# Swaps in a minibinder against a DUF6894 family protein

The target is a DUF6894 family protein from an unclassified Methylobacterium.

Target sequence: MIHAFFNIRLDDAYLPERTGQLVRDAGEARAVARTIIRRLVVQHGGEPRLLNAVMAVTDADGASILDLSFFEALYVPVAAPERAGPARPPCR

Starting binder: MSEEERRRMLRREALRLIREAERVVDRKVKSRRNRRRIKATTRQMRRDAKIASAEALIAIIELLEFLLEAFA

Predicted structure:
């Protein structure tokens, strides 16, 4: 298990997440990040400027696990499963 | 109108919006890293549009219209 923090980089600003959550691996971190991004876009009235943001997922030491663009996270590929960096199996 | 005709129309519209979105991203997105991520996604959307159902094409169109609104 990894204690992952789901931080937001919007242009030059950095919005750290305080709580974090446990994930098994980078694949699960990517799936959680997509879920968070989708909720944020909806809950904040669909603010379009959020599509220019990036979610920076880090561990407890601040090391990068993955980056995920908000626009990328909202798109569901027709034929491909969710990816976390290089081609990987779906979150398990 | 047949389902094939509807899908072809939606595919044409999606491809038009993809091109427009890529032009806007080049002008308006400041981060080179985020521009590359967005354009990798629109490249995947182009590939997907060739095989997408009408419902998937509508979802692609709606996301692109939302992106274009971001930079209007």
């Amino acid at each position: 298990m990894i204690h992952a923090f789901f931080n937001i980089r919007l242009d030059d600003a950095y919005l750290p997440e305080r709580t974090g959550q446990l994930v098994r691996d980078a694949g699960e971190a990517r799936a959680v990040a997509r879920t968070i991004i989708r909720r944020l876009v909806v809950q904040h009235g669909g603010e379009p400027r959020l599509l220019n943001a990036v979610m920076a997922v880090t561990d407890a030491d601040g090391a990068s696990i993955l980056d995920l663009s908000f626009f990328e996270a909202l798109y569901v590929p027709v034929a491909a499963p969710e990816r976390a960096g290089p081609a990987r199996p779906p979150c398990r | 109108m047949s389902e094939e005709e509807r899908r072809r129309m939606l595919r044409r519209e999606a491809l038009r919006l993809i091109r427009e979105a890529e032009r806007v991203v080049d002008r308006k997105v400041k981060s080179r890293r985020n521009r590359r991520r967005i354009k990798a996604t629109t490249r995947q959307m182009r590939r997907d549009a060739k095989i997408a159902s009408a419902e998937a094409l509508i979802a692609i169109i709606e996301l692109l219209e939302f992106l274009l609104e971001a930079f209007a």

All structures and binding outcomes here are predicted rather than measured.

## Round 1: p.Asn34Leu, p.Ala59Arg, p.Phe66Met, p.Phe71Leu

Problem: Do these binder swaps favour binding?

Solution: Yes, they are predicted to, and the variant becomes the incumbent. On helix 2, Leu34 gives up hydrogen bonds to target Asn52 and Ser69 but still meets target Val54. On helix 3, Met66 keeps phenylalanine's partners, Leu71 withdraws from target Asn52, and Arg59 makes no lasting contact. Binder Arg37 switches its salt bridge from target Asp67 to Glu72. No single swap can be credited.

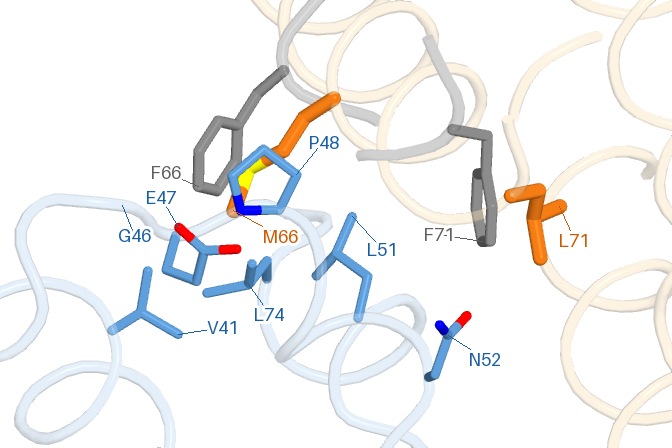
Swaps p.Phe66Met and p.Phe71Leu (old side chains gray, new orange) near target Pro48, Leu51 and Asn52 (blue). Each close-up shows one of several predicted models, with close polar atoms joined by dashes; some don't hold up in repeat predictions, and the text doesn't count them.

## Round 2: p.Met45Glu, p.Ala70Pro

Problem: How does this pair affect the bound state?

Solution: The model strongly destabilises it, finding no reliable pose. Glu45 puts charge where methionine lay against target Phe71 and Tyr75. Proline may distort the end of helix 3, where Ala70 met target Pro48 and made a backbone hydrogen bond to target Asn52.

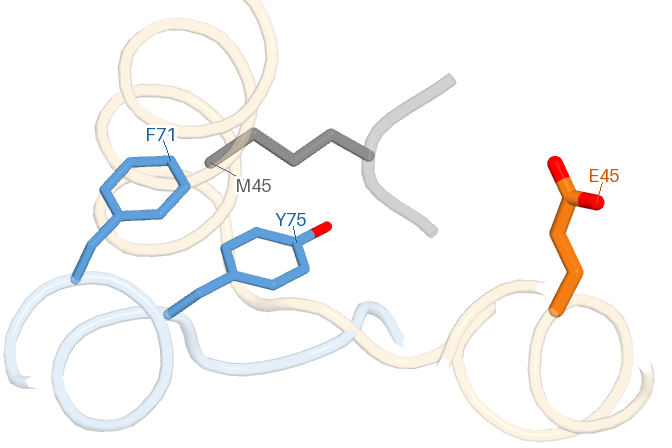
Swap p.Met45Glu overlaid on the earlier pose, beside target Phe71 and Tyr75.

## Round 3: p.Arg37Lys, p.Met66Leu

Problem: How does this variant fare against the incumbent?

Solution: It is predicted to fare worse. Lys37 lacks arginine's salt bridge to target Glu72. Leu66 keeps target Pro48 and Leu51 but loses Gly46, perhaps because it has less reach than methionine.

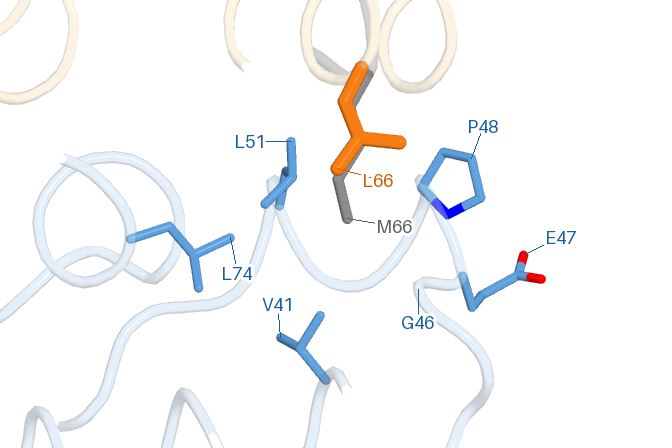
Swap p.Met66Leu near target Gly46, Pro48 and Leu51.

## Round 4: p.Ile38Thr, p.Lys39Leu

Problem: This variant and the incumbent bind about equally. True or false?

Solution: False; it is predicted to bind better and takes over. On helix 2, the smaller Thr38 rests against target Phe71 as isoleucine did, and position 39 has no lasting contact either way. Binder Arg37 adds packing against target Asp67, but the contacts hardly explain the gain.

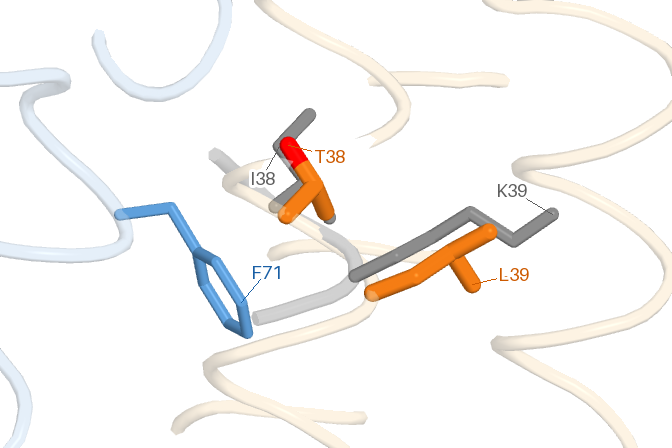
Swaps p.Ile38Thr and p.Lys39Leu, with target Phe71.

## Round 5: p.Asp48Glu, p.Glu69Phe

Problem: What is the likely effect?

Solution: A large predicted loss. Glu48 preserves the hydrogen bonds to target Tyr75 and Val78, and Phe69 still meets target Pro48. Yet binder Ile51, Met66 and Leu67 each lose a hydrophobic contact, suggesting that the larger side chains unsettle the fit.

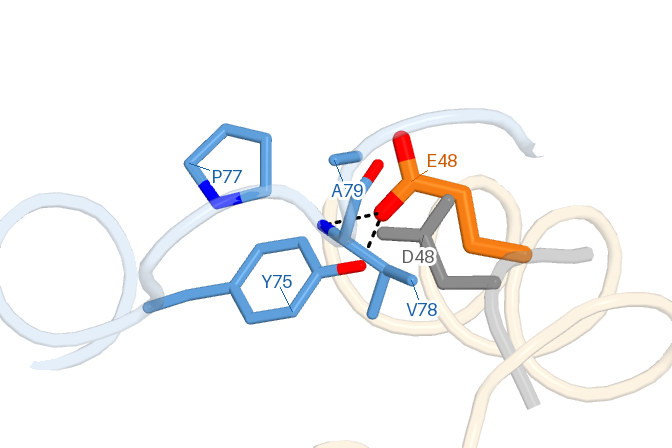
Swap p.Asp48Glu near target Tyr75, Pro77 and Val78.

## Round 6: p.Leu67Phe, p.Glu69Phe

Problem: Is this pair on helix 3 favourable?

Solution: No, it is predicted to be highly unfavourable. Phe67 keeps target Leu51 and Phe71, but Phe69 leaves target Pro48, and binder Met66 loses target Gly46 and Pro48. The added bulk may displace the helix end.

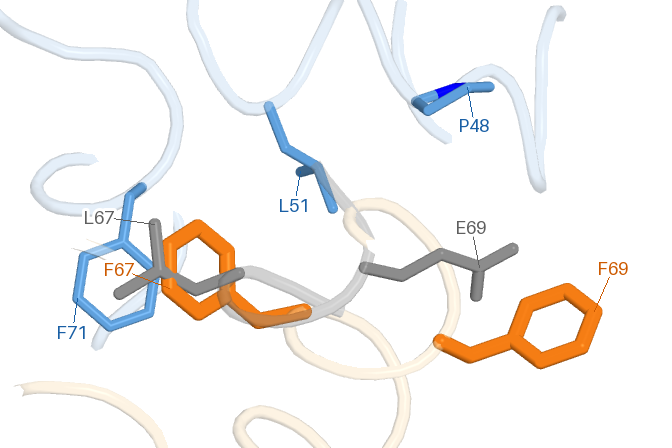
Swaps p.Leu67Phe and p.Glu69Phe, with target Pro48, Leu51 and Phe71.

## Round 7: p.Ala56Phe, p.Ala70Leu

Problem: What happens to the bound state?

Solution: It is greatly destabilised in the prediction. Both helix 3 swaps add packing: Phe56 against target Tyr75 and Val78, Leu70 against target Leu51 and Asn52. However, position 70 loses its backbone hydrogen bond and binder Leu67 parts from target Leu51, possibly through crowding.

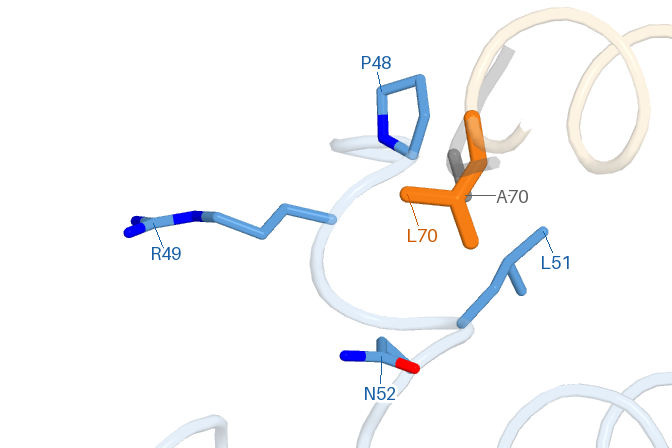
Swap p.Ala70Leu near target Pro48, Leu51 and Asn52.

## Round 8: p.Thr42Leu, p.Leu67Phe, p.Glu69Ala, p.Ala70Ser

Problem: How does this variant compare with the incumbent?

Solution: Its predicted binding is worse. Leu42 and Phe67 still contact target Phe71, while Ala69 and Ser70 still contact target Pro48. The backbone hydrogen bond to target Asn52 disappears again, a plausible cost that cannot be pinned on one swap.

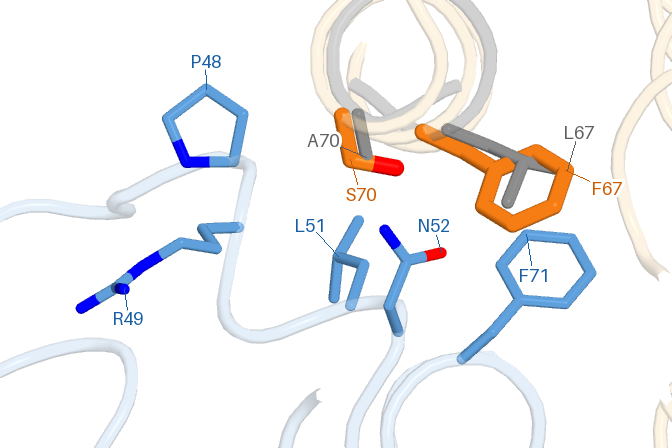
Swaps p.Ala70Ser and p.Leu67Phe near target Pro48, Leu51, Asn52 and Phe71.

## Round 9: p.Arg37Lys, p.Thr41Val

Problem: These helix 2 swaps leave binding about equal. True or false?

Solution: False; predicted binding improves, and both are carried forward. Valine replaces threonine's hydroxyl with a methyl, which plausibly suits target Phe71 and Tyr75, and it also reaches target Glu72. Lys37 now retains the salt bridge to that glutamate and the hydrogen bond to the target's Asp67 backbone. This hints that Leu66 was the trouble in round 3, though the backgrounds differ.

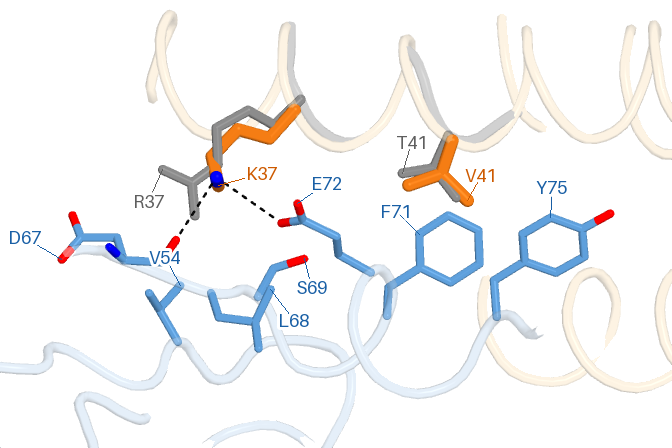
Swaps p.Arg37Lys and p.Thr41Val near target Asp67, Phe71, Glu72 and Tyr75.

## Round 10: p.Leu64Trp, p.Ala70Glu

Problem: What effect would you expect?

Solution: A large predicted loss, with no trustworthy pose. Leu64 only grazed target Phe71, so tryptophan might disturb the binder's own packing. Glu70 brings size and charge to alanine's spot beside target Pro48.

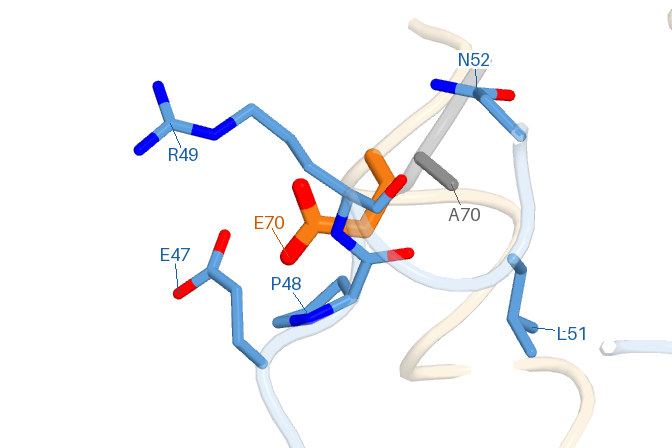
Swap p.Ala70Glu overlaid on the earlier pose, near target Pro48 and Asn52.

## Round 11: p.Arg33His, p.Met45Thr

Problem: Does this pair on helix 2 help binding?

Solution: No, it is predicted to do great harm, and no convincing complex emerges. Histidine, mostly uncharged, is a poor substitute in Arg33's salt bridge to target Asp67. Short, polar threonine probably cannot cover target Phe71 and Tyr75 as methionine did.

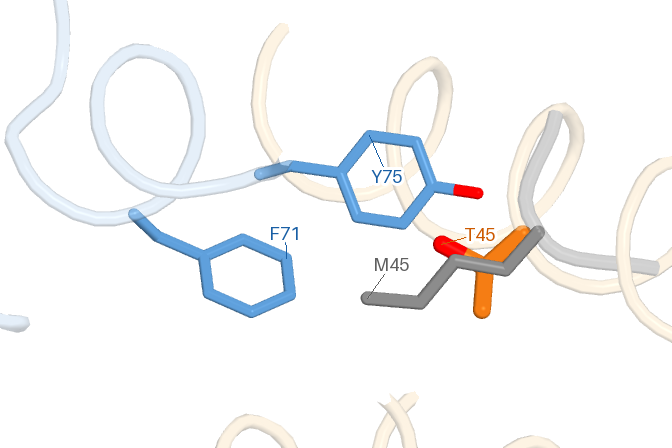
Swap p.Met45Thr beside target Phe71 and Tyr75.

## Round 12: p.Leu67Ala, p.Leu71Met

Problem: How would you characterise the impact on the bound state?

Solution: The modelled complex is much less stable. Ala67 keeps target Phe71 but no longer reaches target Leu51, perhaps leaving a hydrophobic gap. Met71, like leucine, only brushes target Asn52.

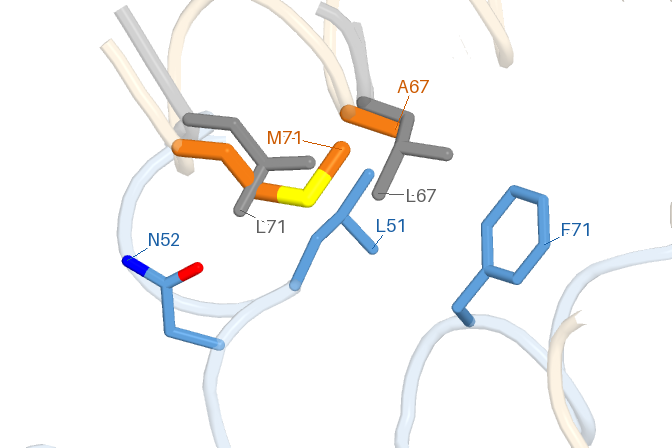
Swaps p.Leu67Ala and p.Leu71Met near target Leu51, Asn52 and Phe71.

## Round 13: p.Lys37His, p.Met66Tyr

Problem: How does this variant fare?

Solution: Worse than the incumbent, by prediction. Tyr66 reaches target Val41 and adds hydrogen bonds to the target's backbone at Gly46 and Glu47. His37, however, loses both the hydrogen bond to target Asp67 and the salt bridge to target Glu72, which may outweigh those additions.

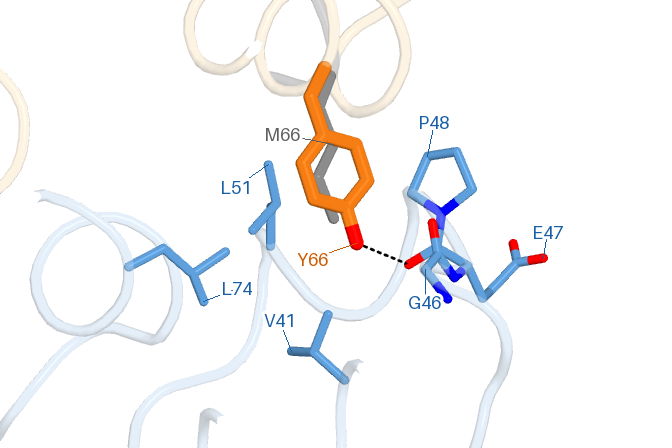
Swap p.Met66Tyr near target Val41, Gly46, Glu47 and Pro48.

## Round 14: p.Leu64Arg, p.Leu71Phe

Problem: This variant matches the incumbent. True or false?

Solution: False; it is predicted to bind far worse. Phe71 on the binder regains target Asn52, while Arg64 has no stable partner. Binder Met45, Ile51 and Ile60 each lose a contact, perhaps because charge at position 64 disrupts helix packing.

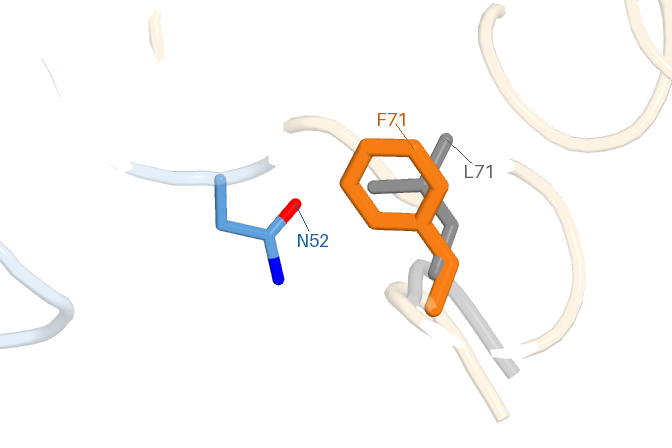
Swap p.Leu71Phe beside target Asn52.

## Round 15: p.Leu34Ile, p.Ile60Leu

Problem: What is likely to follow from these swaps?

Solution: A steep drop in predicted binding. Ile34 keeps target Val54 and Leu60 keeps target Tyr75, but binder Met66 loses target Pro48 and Leu74. Altered branching may shift the helices; the local contacts offer no explanation.

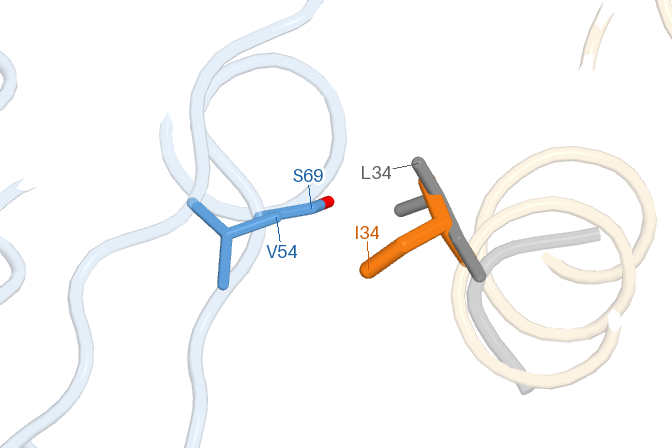
Swap p.Leu34Ile near target Val54 and Ser69.

## Round 16: p.Val41Phe, p.Gln44Glu, p.Leu63Val, p.Met66Leu

Problem: Is this combination favourable?

Solution: No, the prediction is far worse and yields no dependable pose. Phe41 adds bulk and Glu44 adds charge where their predecessors met target Tyr75. Val63 and Leu66 shorten side chains that reached target Leu74. Any of these could contribute.

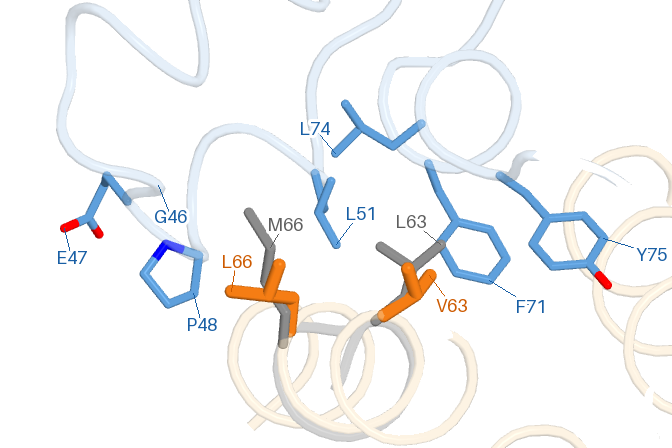
Swaps p.Met66Leu and p.Leu63Val overlaid on the earlier pose, near target Leu51, Phe71 and Leu74.

## Round 17: p.Val41Ile, p.Glu69Trp

Problem: How does the bound state respond?

Solution: It is predicted to be greatly destabilised. Ile41 keeps valine's partners and Trp69 stays against target Pro48, but binder Met66 loses target Gly46 and Leu74. As in rounds 5 and 6, an aromatic residue at position 69 accompanies a disturbed Met66, suggesting a poor fit.

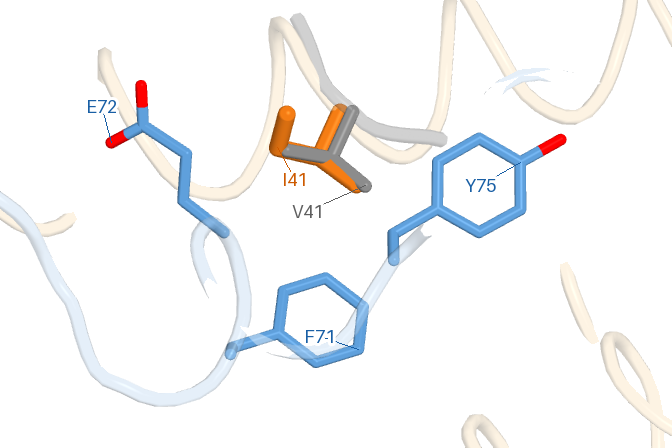
Swap p.Val41Ile near target Phe71, Glu72 and Tyr75.

## What the target wants

The best design comes from round 9 and carries the swaps of rounds 1, 4 and 9. It is predicted to bind far better than the start, with a confidently modelled interface.

Final binder: MSEEERRRMLRREALRLIREAERVVDRKVKSRRLRRKTLAVTRQMRRDAKIASAEALIRIIELLEMLLEALA

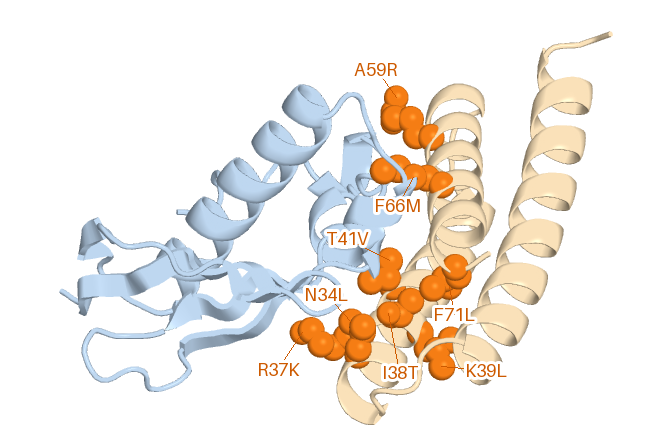
The final complex, with the target pale blue, the binder pale orange and side chains changed from the start as orange spheres.

The predictions favour moderately sized hydrophobic side chains around target Phe71 and Tyr75: binder Val41, Met45, Ile60, Leu63 and Leu67, flanked by Thr38 and Thr42. Binder Met66 and a small Ala70 suit the patch around target Pro48, while Leu34 covers target Val54. Among polar contacts, they favour positive residues at binder positions 33 and 37, facing target Asp67 and Glu72, and Asp48 hydrogen bonding to target Tyr75 and Val78.

They disfavour polar residues at binder position 45, histidine at 33 or 37, aromatics at 67 or 69, and replacing Leu64 or Ala70. Every swap came with others, so these preferences are inferences, and extra contacts alone do not guarantee better predicted binding.